Mutations in a minibinder against L-threonylcarbamoyladenylate synthase

The binder covered a patch of hydrophobic strand residues, bordered by arginine and lysine side chains, on L-threonylcarbamoyladenylate synthase from an unclassified Candidatus Gracilibacteria organism. All structures and binding outcomes described here were computed, and none was measured.

Target sequence: MLKIIPTDTCYGLAGNLEKTDFERIYALKGRENTKRLAIIVRDFFMLGQVVKISPEQIQILKNYSFPFSVILPRNPEYNFPEFLKIDNYKYISVRIGEKCLKKEILENLNFPLFLTSANISGQSETMSFSEARNIFPEINGFDGGICDAKPSNIFSFGENNELIFVRKNYK

Starting sequence of the 64-residue binder: MSEELFRTLYEIAKSFGFSLDALREFIVDSPKENEDEDEDDDDMVDIVIEFMNYLEEKKRRRRR

A model of the two together, with the target as the first chain:
Amino acid sequence: MLKIIPTDTCYGLAGNLEKTDFERIYALKGRENTKRLAIIVRDFFMLGQVVKISPEQIQILKNYSFPFSVILPRNPEYNFPEFLKIDNYKYISVRIGEKCLKKEILENLNFPLFLTSANISGQSETMSFSEARNIFPEINGFDGGICDAKPSNIFSFGENNELIFVRKNYK
Amino acid sequence: MSEELFRTLYEIAKSFGFSLDALREFIVDSPKENEDEDEDDDDMVDIVIEFMNYLEEKKRRRRR
Repeated sequence: MLKIIPTDTCYGLAGNLEKTDFERIYALKGRENTKRLAIIVRDFFMLGQVVKISPEQIQILKNYSFPFSVILPRNPEYNFPEFLKIDNYKYISVRIGEKCLKKEILENLNFPLFLTSANISGQSETMSFSEARNIFPEINGFDGGICDAKPSNIFSFGENNELIFVRKNYK
Repeated sequence: MSEELFRTLYEIAKSFGFSLDALREFIVDSPKENEDEDEDDDDMVDIVIEFMNYLEEKKRRRRR
């Protein structure tokens, strides 16, 4: 079941790691089926289960103070749903719930989840629960007030654990 | 493709142990979606992941 959730940047649209929620997100947003969704994990413990990541990389992310999404290789030992074909999801863009969600939101969700912005593809992000609900009137969720920060940074790790930014809105 | 995205892809190529030639091959060999001027954040992330997949496969072929 899809949910509208407040995040540290804008309102998000979250879905279970199931084919029906995946397809519904694409249909609701008008998103091209070839484009990937990000995944949000609960915390750094779950991050270590879902992706390949070193202790040094975990420490870098824990110390990172800006909103972020990180591109990391999936852990082949993690039991991903079969419809998430490994050729398409060898690497995933990941957000970490304990860094970007309020505690009451974090405690009321089951992770991991697909996550994307709560807006029609190509349109502006939504900043309030009512704004997101106007676009997706059948989707329940959580009102966490105004979410109006700049979109997160997005990066991957280089060979020496330097950050290689795909998007850098925060400096 | 914007100059900023090109520069990012080149940094990624270097981090995998490849040169600019690998990026040039990717641009030529890839579907037209990589030639589109579609620069929103979802497109950028998707292109980066596609390139990482390409580099992984290229790296696997090197070892043969």

In the starting model, helix 1 of the binder lay against target G158 and I164 to V166. Helix 3 presented aspartates to target R31, K35, R36 and R167, and hydrophobic side chains to target I71, Y91, I154 and V166. Each design was made by mutating the best binder so far, termed the parent, and was compared with it.

With D42N and I49V in helix 3, the binder was predicted to bind worse than the starting parent. N42 still touched target R31 but, being neutral, could not keep the salt bridge. The shorter V49 stayed against target R36 and Y91 but no longer reached I71. Either loss could have been responsible.

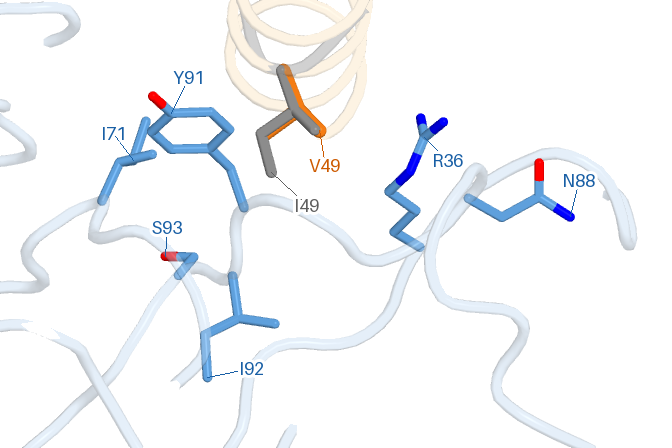
I49V near target R36, I71 and Y91, with the old side chain in gray, the new one in orange and target residues in blue. Only one of the repeated predictions is pictured each time, with dashes for its possible hydrogen bonds; the text follows the consensus of the predictions, so the two can differ.

After I12K, D43V and E50R, the modelled interface was far less stable, and the binder shifted position. K12 hydrogen-bonded to target S156 and the F157 backbone, but placed a charge against hydrophobic I164. V43 gave up the salt bridge to target K35, and R50 made no lasting contact. All three mutations made the binder more positive, which probably suited this basic surface poorly.

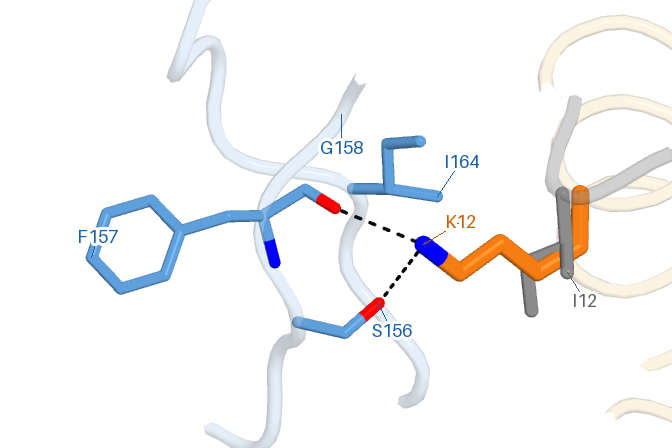
I12K with target S156, F157, G158 and I164.

E11L, E50Q and E56L together lowered predicted binding. L11 only grazed target I164, on which the glutamate had packed, and Q50 lost the faint contact with target R36. L56, late in helix 3, still lay against target Y91 but could not hydrogen-bond to it, suggesting that packing alone was a poor substitute there.

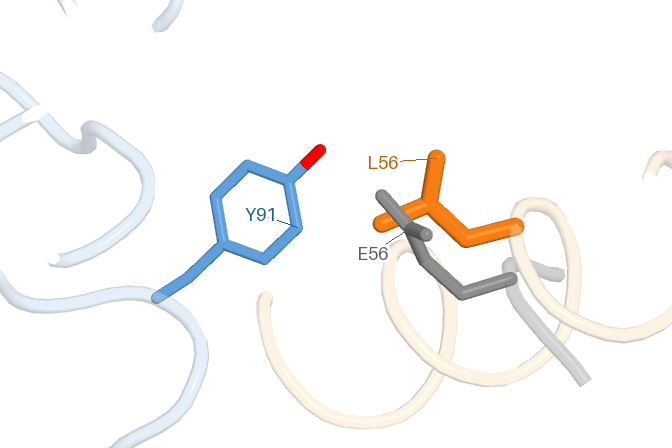
E56L beside target Y91.

The variant carrying D42E, V48F and I49W was predicted to associate far less readily than the parent. It had no reliable bound model, so its contacts could not be assessed. In the parent, V48 rested on target V166 and I49 on target R36, I71 and Y91, and two aromatic rings may have been too bulky for that space.

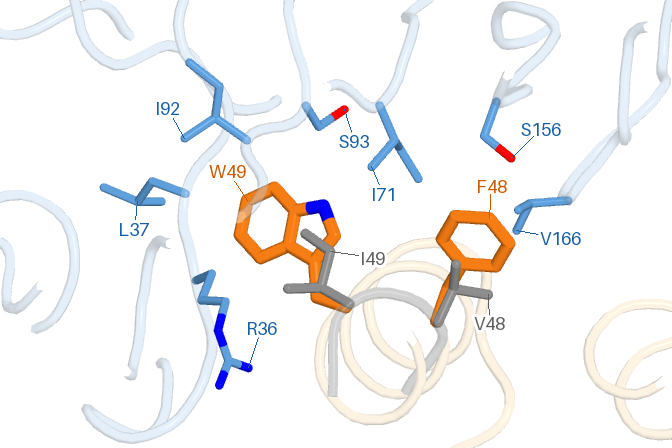
I49W and V48F among target R36, I71, I92, S93 and V166.

When D41A and E50D were made in helix 3, the binder was predicted to bind better. A41 lost the salt bridge to target R167 but stayed packed against it. D50 formed a salt bridge with target R36, which the longer glutamate had hardly reached. The better-placed carboxylate was the likelier source of the gain, although neither mutation was tested alone. This design became the parent.

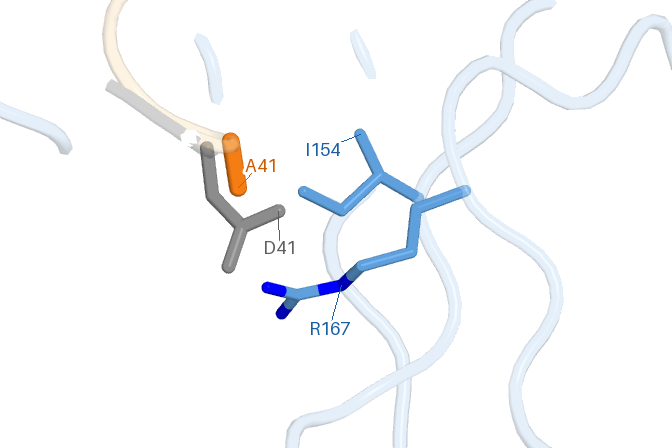
D41A beside target I154 and R167.

The interface after M52Y, N53R and E56D was more stable in the prediction. Y52 gave up methionine's contact with target I71, but kept Y91 and added packing and a hydrogen bond at S156. R53 retained the hydrogen bond to the target D87 backbone and packed on D87 and Y91, at the price of nearing the like-charged R36. D56 preserved the hydrogen bond to target Y91 and gained a salt bridge with K90. In helix 1, S15 now hydrogen-bonded to target E162 and the E159 backbone. The added polar pairing plausibly outweighed the repulsion, and all three mutations were carried into the new parent.

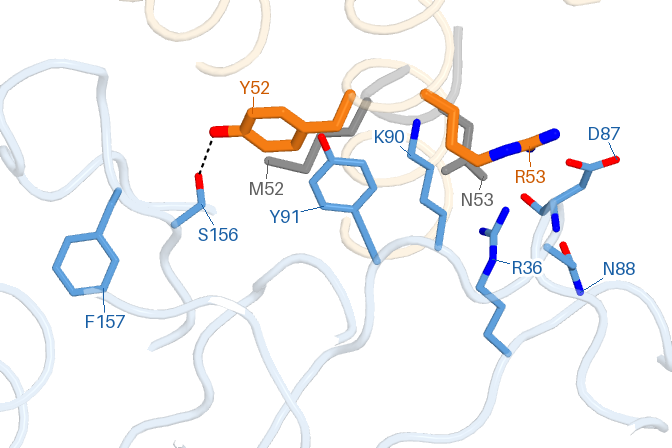
N53R and M52Y with target R36, D87, Y91 and S156.

A41E with D50Q took predicted binding down. E41 restored a salt bridge to target R167, but neutral Q50 scarcely met target R36, and binder D46 lost its packing and a backbone hydrogen bond with that arginine. This suggested that pairing with R36 was worth more than pairing with R167.

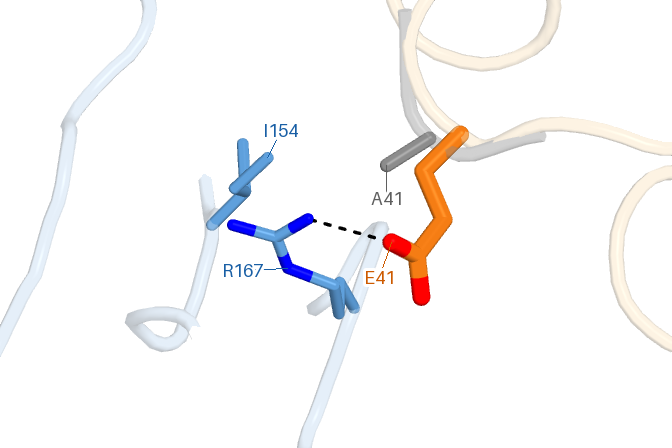
A41E beside target I154 and R167.

A variant with D29E, E35T and M44K was expected to associate about as readily as the parent. Binder positions 29, in helix 2, and 35, in a loop, made no persistent target contact before or after mutation. K44 packed on target V166, which methionine had only brushed, without evident benefit. The parent was retained.

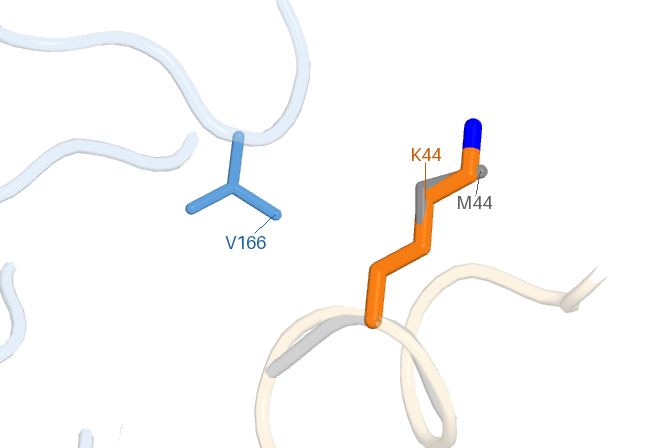
M44K beside target V166.

With S15Q, G17Y and D46Y, the binder was predicted to bind far worse, and no dependable complex emerged. In the parent, D46 held target R36 through a salt bridge, packing and backbone hydrogen bonds, and tyrosine could not supply its charge. The mutations also enlarged S15 and the loop residue G17, both close to target E159, so the cause could not be narrowed to one site.

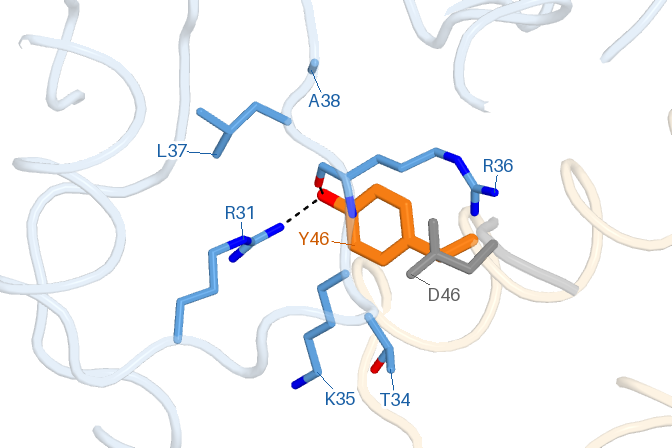
D46Y near target R31, T34, K35 and R36.

V48F and D56L left the predicted interface far less stable, again without a credible bound arrangement. The parent's V48 fitted against target I71 and V166, where a phenyl ring may have been too large. Leucine at binder position 56 could form neither the salt bridge to target K90 nor the hydrogen bond to Y91.

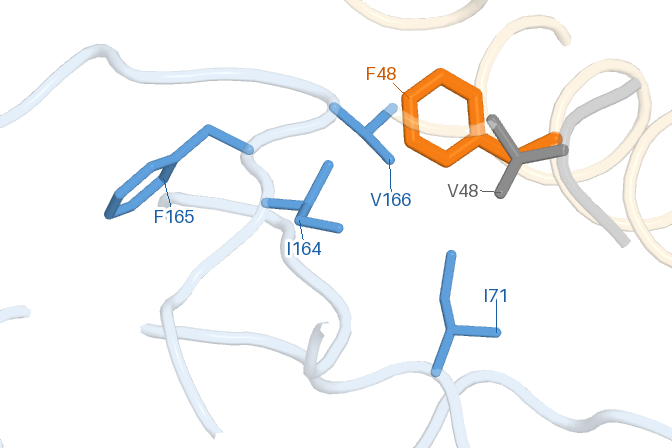
V48F with target I71, I164, F165 and V166.

For F16Y with M44K, predicted binding was essentially flat. Y16, in helix 1, kept the ring's packing on target G158 and E159 and added hydrogen bonds to the backbone of F157 and G158. K44 again lay on target V166, while binder A41 lost contact with target R167. The new hydrogen bonds brought no net gain, and neither mutation was kept.

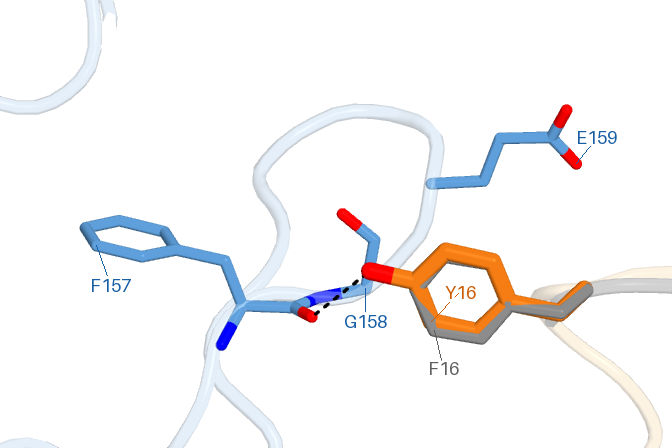
F16Y with target F157, G158 and E159.

The T8I and V28A variant was predicted to associate much as the parent did, and was not carried forward. I8, in helix 1, kept the packing on target V166 but lost threonine's hydrogen bond to the F165 backbone, which therefore appeared dispensable. Position 28, in helix 2, had no stable target contact as either residue.

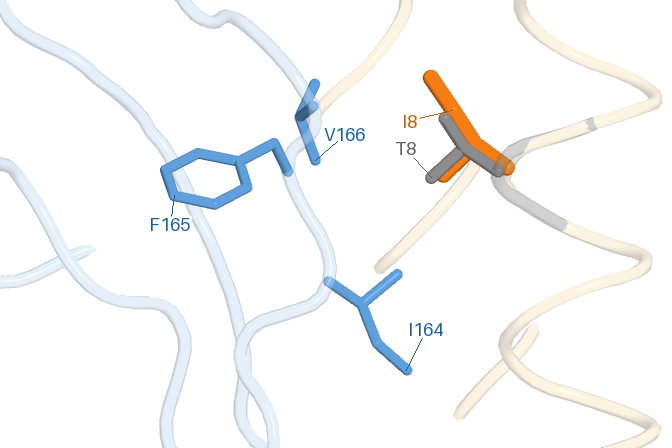
T8I with target I164, F165 and V166.

When E11R was combined with F16Y, the binder was predicted to bind about equally well, and the parent stood. R11, like the glutamate before it, only skimmed target I164, consistent with a peripheral position that tolerated charge reversal. Y16 again hydrogen-bonded to the backbone of target F157 and G158 without an overall advantage, perhaps because those bonds merely replaced ones to water.

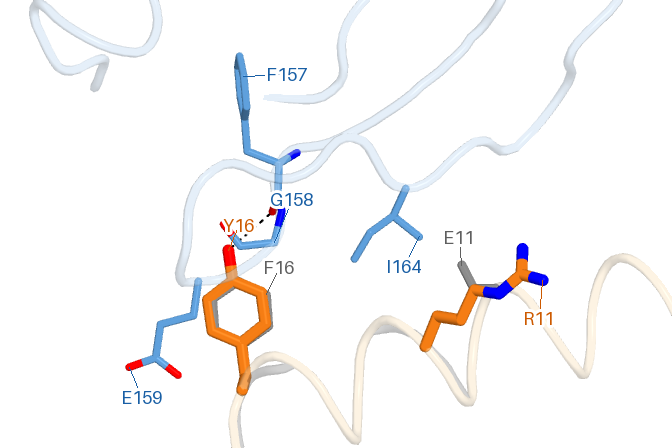
F16Y and E11R with target F157, G158, E159 and I164.

After S15R, D40E and D46S, the computed interface was far less stable. R15 formed a salt bridge with target E162 but lost serine's hydrogen bond to the E159 backbone, and binder F16 came away from target G158 and E159. In the loop before helix 3, E40 traded a salt bridge with target K35 for a hydrogen bond to the G122 backbone. S46 kept the backbone hydrogen bonds with target R36 but lost the packing and salt bridge. The new ion pair evidently did not offset these losses.

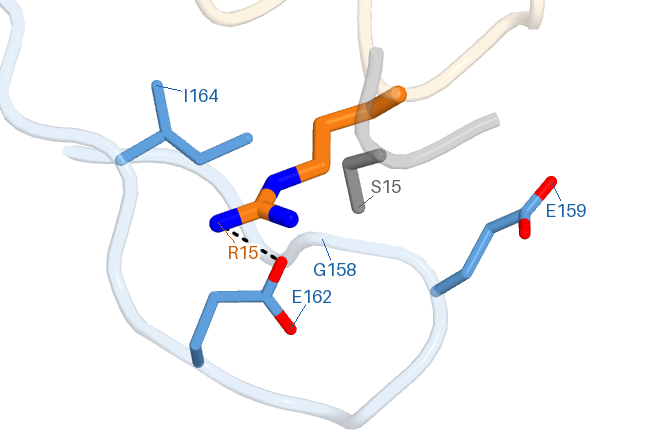
S15R with target G158, E159, E162 and I164.

S15N with D46W sent predicted binding sharply down. W46 packed broadly across target K35, R36, L37 and S93, but the salt bridge and hydrogen bonds to R36 were gone. N15 still bonded to the target E159 backbone but not to E162, and binder F16 again lost its packing. A larger contact area at position 46 apparently could not replace specific polar bonds.

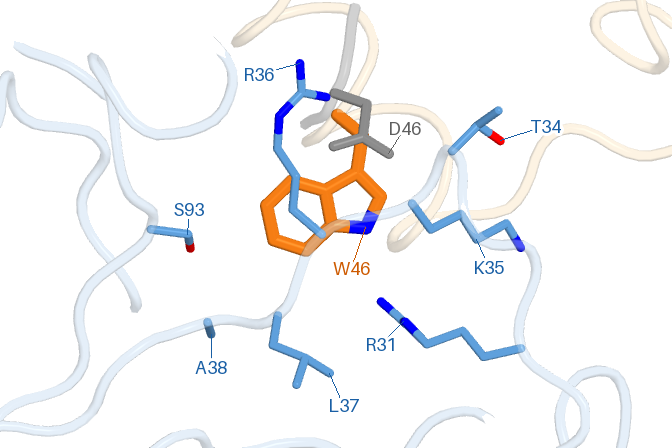
D46W with target K35, R36, L37 and S93.

The variant with D42E, I49F and D56E was expected to associate far less readily. The local contacts did not explain this: E42 and E56 kept their salt bridges to target R31 and K90, and F49 extended its packing to target I92 and S93. In helix 1, however, S15 lost its hydrogen bonds, F16 left target G158, and E11 approached the like-charged target E162. The larger side chains on helix 3 may have altered how the whole binder sat.

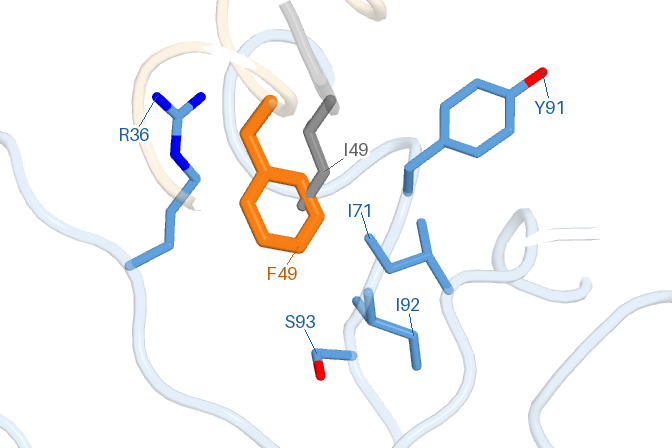
I49F among target R36, I71, Y91, I92 and S93.

With D43I, D46S and I49V, predicted binding was far worse. I43 lost the salt bridge to target K35, as did the unmutated binder D40. S46 hydrogen-bonded to target R36 without pairing with its charge, and V49 again fell short of target I71. Weaker charge pairing and looser packing probably both contributed.

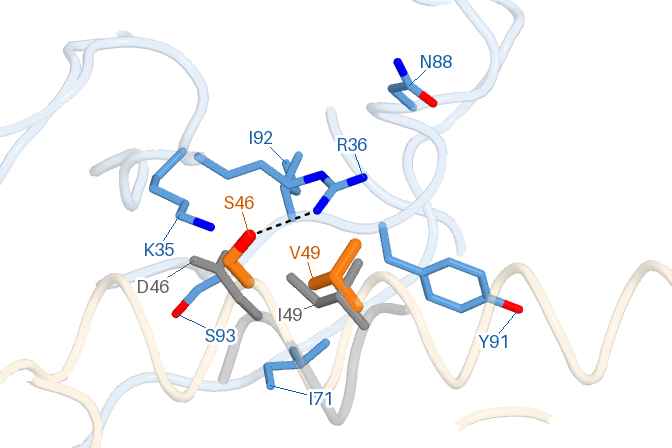
I49V and D46S with target K35, R36, I71 and Y91.

T8L, F16Q and D46Y produced a far less stable modelled interface. L8 kept contact with target V166 but not the hydrogen bond to the F165 backbone, a loss tolerated with T8I. Q16 gave up the aromatic packing on target G158 and E159, and binder S15 lost its hydrogen bonds. Y46 hydrogen-bonded to target R31 and packed on K35 and R36, but had no salt bridge. Positions 16 and 46 were thus the likelier causes.

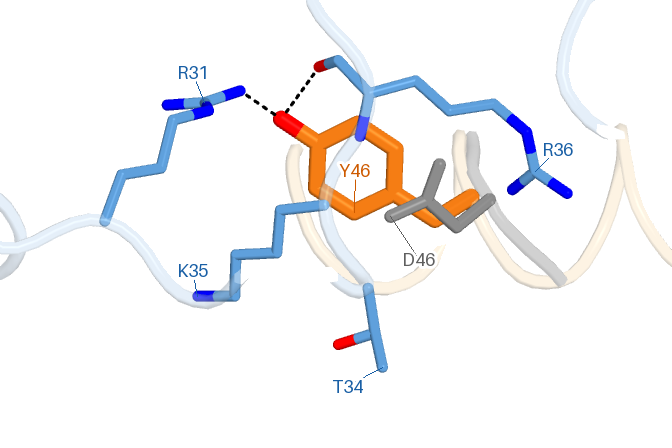
D46Y with target R31, T34, K35 and R36.

E11Q, D46A and D56S reduced predicted binding. Q11 packed on target I164, but A46 held target R36 only through its own backbone. S56 lost the salt bridge to target K90 and its contacts with Y91. The drop was smaller than in other designs mutated at position 46, though the differing companion mutations prevented a direct comparison.

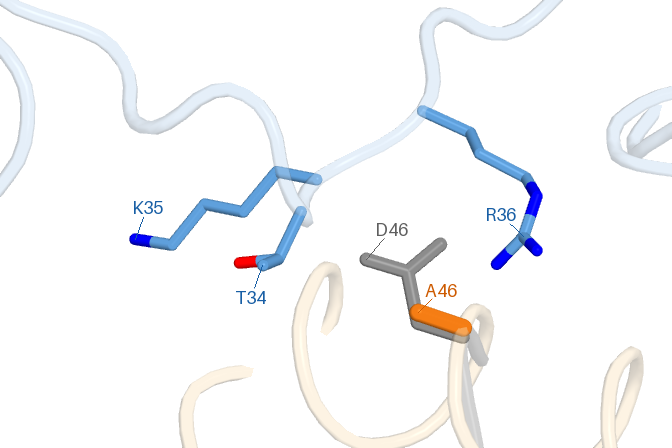
D46A with target T34, K35 and R36.

The best design overall carried D41A, E50D, M52Y, N53R and E56D. It had a confidently modelled interface and was predicted to bind better than the starting binder.

Final sequence: MSEELFRTLYEIAKSFGFSLDALREFIVDSPKENEDEDEDADDMVDIVIDFYRYLDEKKRRRRR

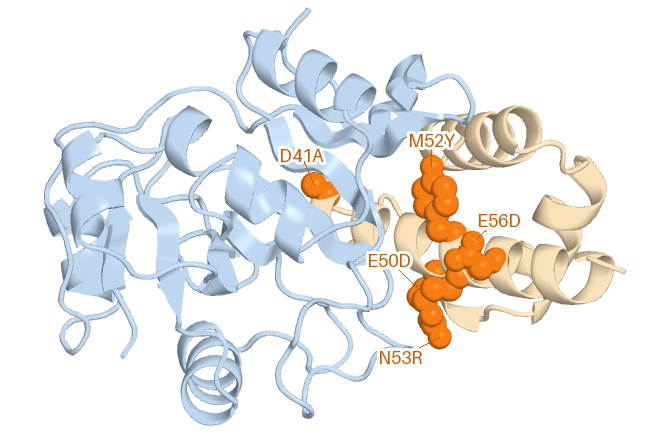
The final complex, with the target in pale blue, the binder in pale orange and the side chains that differ from the start as orange spheres.

The predictions favored an acidic helix 3 facing the target's basic residues, although every design combined mutations and individual roles remained inferences. Aspartates at binder positions 46 and 50 paired with target R36, those at 40 and 43 with K35, that at 42 with R31, and that at 56 with K90 while hydrogen-bonding to Y91. Every design that replaced D46 fared worse. Alanine sufficed at binder position 41, opposite target R167.

Against target I71, Y91, I154 and V166, the models favored the medium aliphatic side chains of binder V45, V48 and I49, with Y52 and R53 reaching target S156 and D87, respectively. On helix 1, they favored hydrophobic I12, a small hydrogen-bonding S15 and an aromatic ring at position 16, while positions 8, 11 and 44 tolerated change. The changes to avoid, by these predictions, were removing the acids that faced target K35, R36 and K90, placing aromatic rings at binder positions 46, 48 or 49, shortening I49 and enlarging S15.